Client: What is the target, and where does the binder sit?

Consultant: It is a YCII-related domain-containing protein from Tremellomycetes. A 72-residue minibinder pairs a strand with one of the target's strands and lays a helix across the neighbouring sheet. All structures and binding effects here are computed, not measured.

Client: The target sequence is: MPRFLCYCPDYPDSLEKRFSVRPQHLVAAKADLDSGVQSAQPPLCVHGVPFLPRIGTKQRDAVLPEGTPNIAGSFMIYRFDSIEECWARLKADVYWTAGVWDKERMEVEELIG

The binder starts as: MEKEPYIYEDGSFSYGMTMEELAEYLYESAKRMKNRDKRLYELLLKALYSVLDVLGYTEEEIEEVLDEIYNN

The first step is R39H+L40N+D53W. Binder R39 and D53 form salt bridges with target E109 and R60, and L40 touches target L111 and I112. Might this make a weaker binder?

Consultant: Yes, far weaker by prediction, with no reliable pose. Removing two charge pairs and a hydrophobic contact together may be too much.

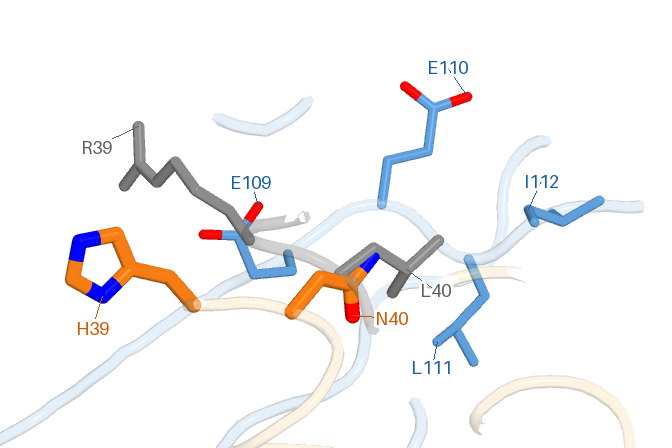
L40N and R39H beside target E109, L111 and I112, with old side chains gray, new ones orange and target residues blue. Throughout, dashed lines are the polar contacts of just the one model drawn; only those that persist from model to model count as bonds in the text.

Client: Does E2M+L43W+D53Q sacrifice binding strength? E2 has no steady partner, L43 rests on target L5, Y7, E107 and E109, and D53 pairs with target R60.

Consultant: Yes, the predicted loss is large, and the placement is again uncertain. Tryptophan may crowd the sheet, and glutamine cannot form the salt bridge.

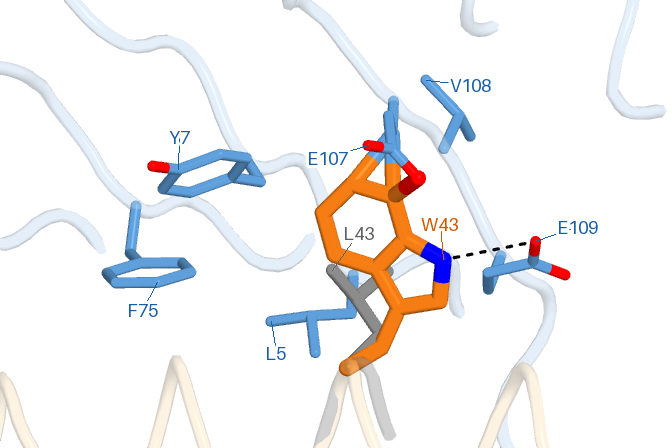
L43W beside target L5, Y7, E107 and E109.

Client: Is I7Y+S50A+V54N harmful or helpful? I7 has no steady contact, S50 touches target F51, and V54 grazes target V49 and P50.

Consultant: Helpful in the model, making this the best design so far. Binder Y7 reaches target L33, A50 touches target F51 and F75, and N54 hydrogen-bonds to the target's P50 backbone. Alanine plausibly suits that aromatic patch better than polar serine, though the credit cannot be divided.

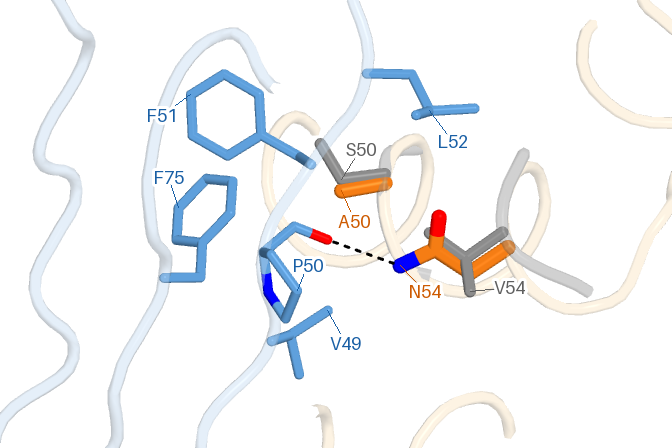
S50A and V54N beside target P50, F51 and F75.

Client: Building on that, Y25H+L40V+N54M alters Y25's hydrogen bond partner role with target R3, L40's packing along target E109 to I112, and N54's backbone bond. True or false: it costs binding.

Consultant: True, binding is predicted to fall. H25 still bonds to R3, but V40 reaches only E109, and M54 trades the hydrogen bond for contact with target V49. Either loss could be responsible.

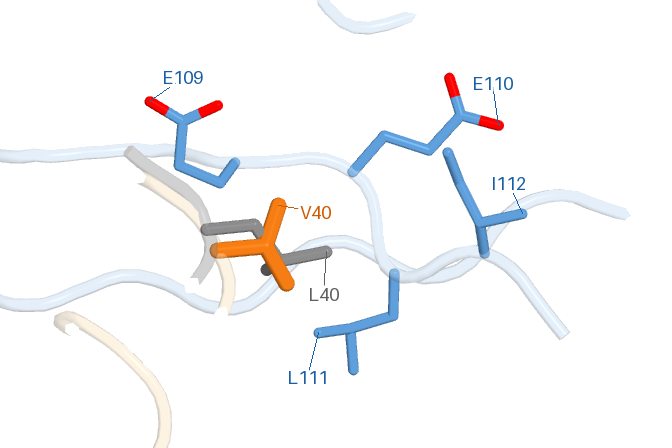
L40V beside target E109 to I112.

Client: Is binding impaired by S14T+M19Q+A50V? S14 hydrogen-bonds to target H47, M19 touches target V49, and A50 meets target F51 and F75.

Consultant: Yes, the model has it impaired. T14 touches H47 without the bond, Q19 only brushes V49, and V50 loses F75. Several small losses may add up.

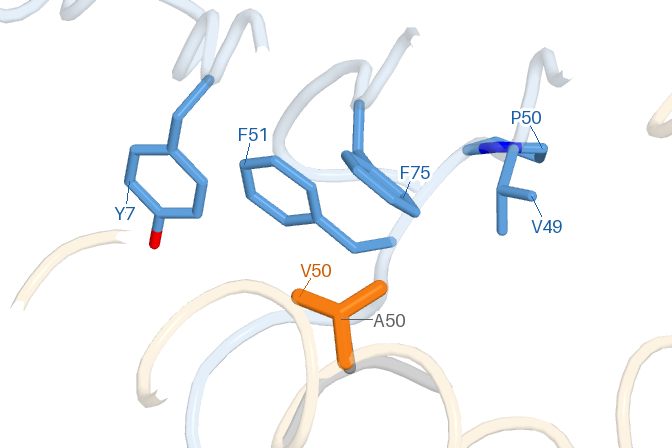
A50V beside target F51 and F75.

Client: I wonder whether A50K alone, at that same aromatic patch, makes a weaker binder.

Consultant: Not weaker, just equivalent by prediction, so A50 stays. Lysine keeps both phenylalanine contacts and bonds to the target's L52 backbone, while a few contacts elsewhere fade. Its flexible chain apparently finds room, so size alone is no obstacle here.

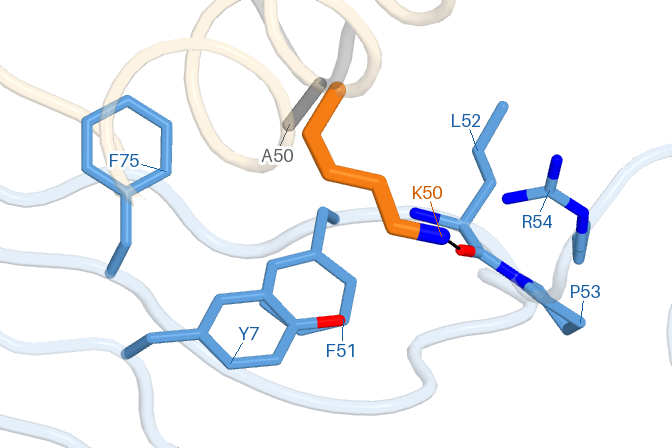
A50K beside target F51, L52 and F75.

Client: Does L40F sacrifice strength? The leucine lies along target E109 to I112.

Consultant: Yes, predicted strength drops. The ring keeps most of those partners, but binder L44 loses target L5 and binder K46 loses target F75. The bulkier side chain may shift the helix.

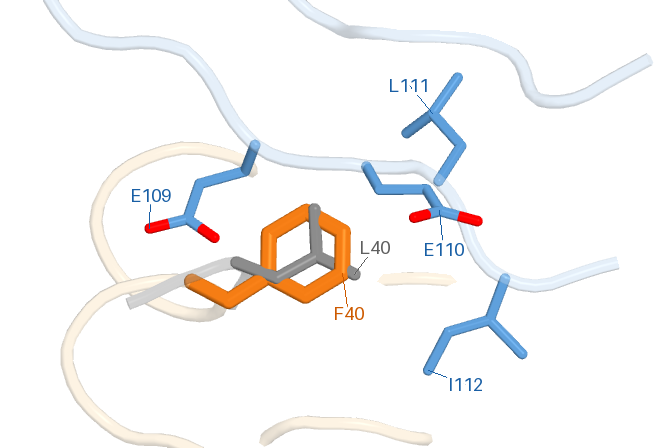
L40F beside target E109, L111 and I112.

Client: F13 covers target L33 and C45 to G48, K46 touches target Y7 and F75 and pairs with E107, and D53 pairs with target R60. Is F13E+K46Y+D53K harmful or helpful?

Consultant: Very harmful, the model says, and no dependable complex emerges. Likely causes are a charge on a hydrophobic patch, two broken salt bridges, and lysine facing arginine.

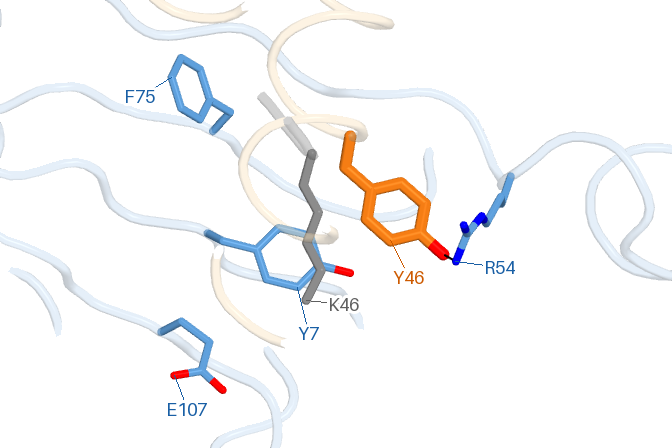
K46Y beside target Y7, F75 and E107.

Client: True or false: F13L+L22R+K46Q costs binding. F13 and K46 have the partners just described, and L22 leans on target H47.

Consultant: True, much of the predicted binding goes, and the pose is unresolved. Arginine may fit poorly against H47, and glutamine gives up the charge pairing with E107.

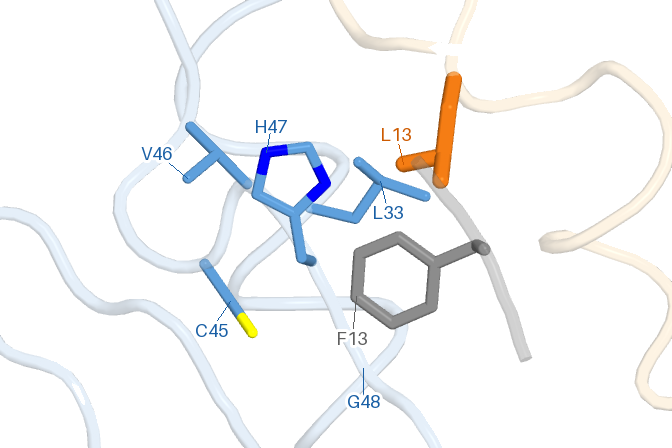
F13L, laid onto the earlier design's pose, beside target L33 and C45 to G48.

Client: Is binding impaired by K46R, at the lysine that meets target Y7, F75 and E107?

Consultant: No, it is preserved in the model, and K46 stays. Arginine keeps all three partners, salt bridge included, suggesting that either long, positive side chain serves.

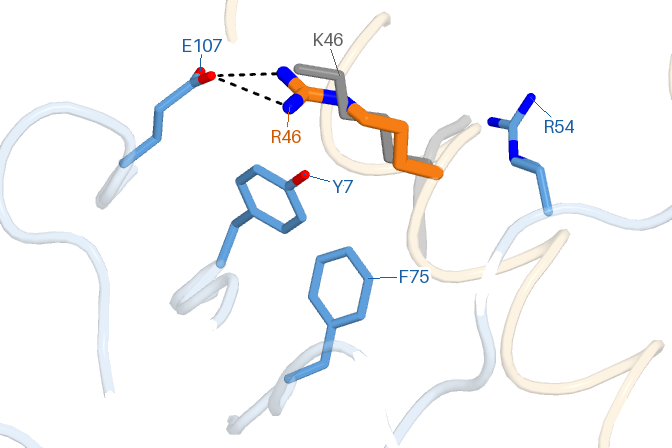
K46R beside target Y7, F75 and E107.

Client: Might F13I weaken the binder? Besides covering target L33 and the adjacent strand, F13 has a backbone hydrogen bond to target G48.

Consultant: The two are predicted to be about equal, so F13 remains. Isoleucine touches target A29 and L33, giving up the strand packing but keeping the backbone bond. The ring itself seems dispensable.

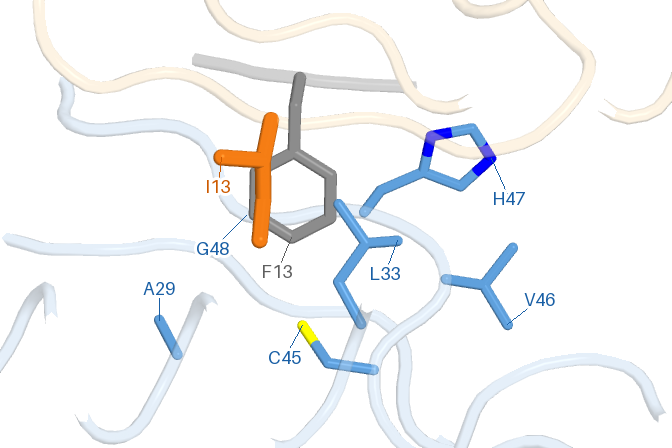
F13I beside target A29, L33 and G48.

Client: Does P5I sacrifice strength? That proline sits against target L33.

Consultant: No, predicted strength improves, and this becomes the best design so far. Isoleucine touches the same L33, so no new partner explains the gain. It may pack more snugly or suit the binder's first strand better than proline.

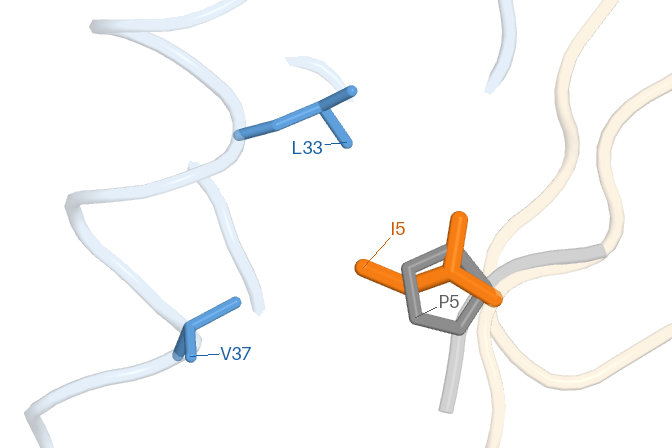
P5I beside target L33 and V37.

Client: Is Y70R harmful or helpful? That tyrosine, in the binder's third helix, has no steady target contact.

Consultant: Neither; it computes as roughly neutral and is not kept. Arginine finds no partner either, consistent with a position outside the interface.

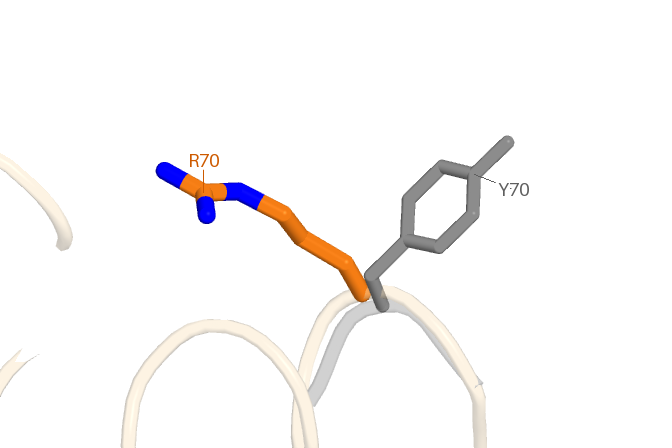
Y70R, with no target residue near enough to draw.

Client: True or false: E4K+N35G+E42K costs binding. None of the three original residues touches the target steadily.

Consultant: False; it gains predicted binding and is now the best design so far. The new residues make no steady contacts either, so the cause is unclear. Glycine might ease a binder loop, or the lysines might improve the overall charge balance.

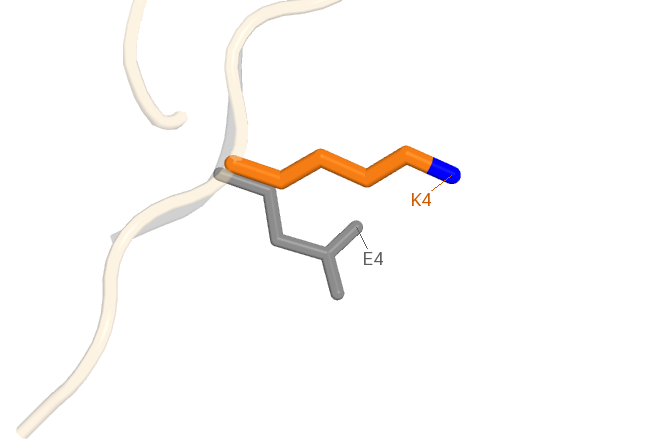
E4K, with no target residue near enough to draw.

Client: Is binding impaired by M19K+L40M+N54I? M19 touches target V49, L40 meets target E109, L111 and I112, and N54 bonds to the target's P50 backbone.

Consultant: Yes, severely in the prediction, and none is kept. K19 leaves V49, M40 exchanges I112 for target E110, and I54 touches P50 without a hydrogen bond. Lost hydrophobic cover and the missing bond probably both contribute.

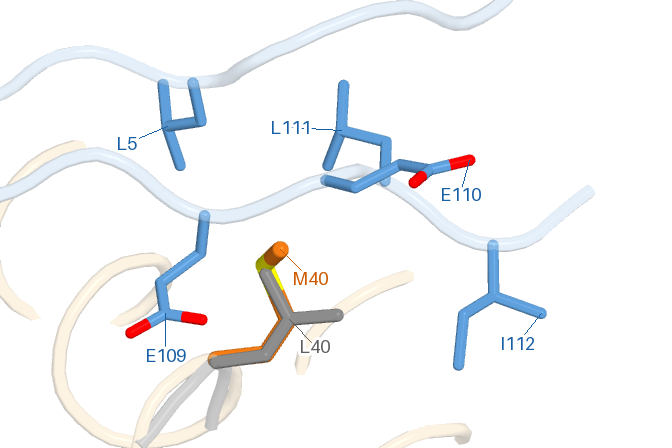
L40M beside target E109 to I112.

Client: Could you tell me whether M17T+A50V+E59W makes a weaker binder? M17 rests on target H47, A50 on target F51 and F75, and E59 on target I55.

Consultant: Yes, a much weaker one is expected. T17 scarcely reaches H47, W59 stays on I55, and V50 again loses F75. Branched valine may sit awkwardly where alanine and lysine fit, but it never appears alone.

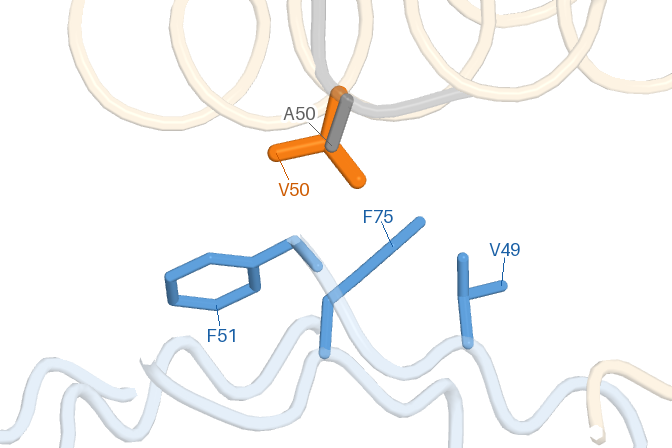
A50V beside target V49, F51 and F75.

Client: Does F13L+M33K+D53E sacrifice strength? F13 covers target L33 and the strand, M33 touches target I112, and D53 touches target I55 while pairing with R60.

Consultant: Yes, the computed loss is large. L13 keeps its backbone bond, K33 bonds to I112's backbone, and E53 keeps the salt bridge but moves from I55 to target L52. Binder L40 also loses I112, so reduced hydrophobic packing there is one possible cause.

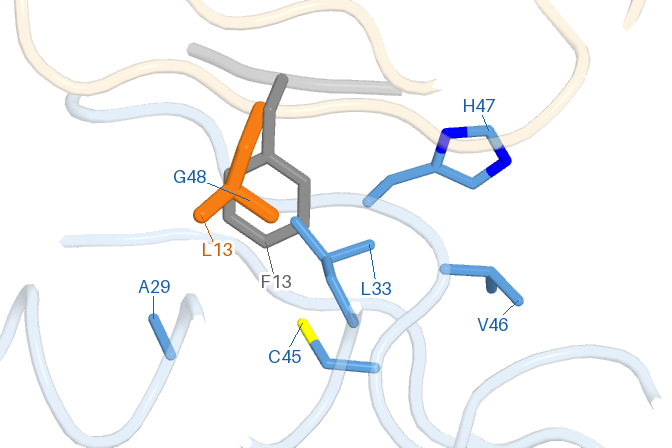
F13L beside target L33, H47 and G48.

Client: Which design comes out best overall?

Consultant: The one combining I7Y+S50A+V54N, P5I and E4K+N35G+E42K. It is predicted to bind far better than the start, with a confidently modelled interface.

Its sequence is: MEKKIYYYEDGSFSYGMTMEELAEYLYESAKRMKGRDKRLYKLLLKALYAVLDNLGYTEEEIEEVLDEIYNN

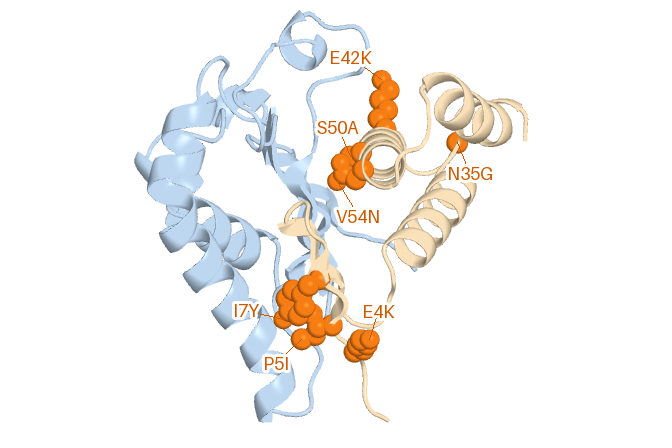
The final complex, with the target pale blue, the binder pale orange and side chains that differ from the start as orange spheres.

Client: What does this target want from a binder?

Consultant: The predictions favor a strand whose backbone, at binder positions 13 and 15, pairs with target G48 and V46. Target L33 is best served by isoleucine at 5 and phenylalanine or isoleucine at 13. Hydrophobic M17, L22 and M19 cover target H47 and V49.

Along the binder's second helix, they favor leucine at 40 for target L111 and I112, with L43, L44 and A47 over target L5. Position 46 takes lysine or arginine for target E107, and 50 takes alanine or lysine against target F51 and F75. D53 pairs with target R60, and N54 bonds to the target's P50 backbone.

They disfavor phenylalanine at 40. Less certainly, because these swaps come only in groups, they argue against valine at 50, hydrophobic residues at 54, replacing D53, and putting polar or charged side chains on the hydrophobic contacts.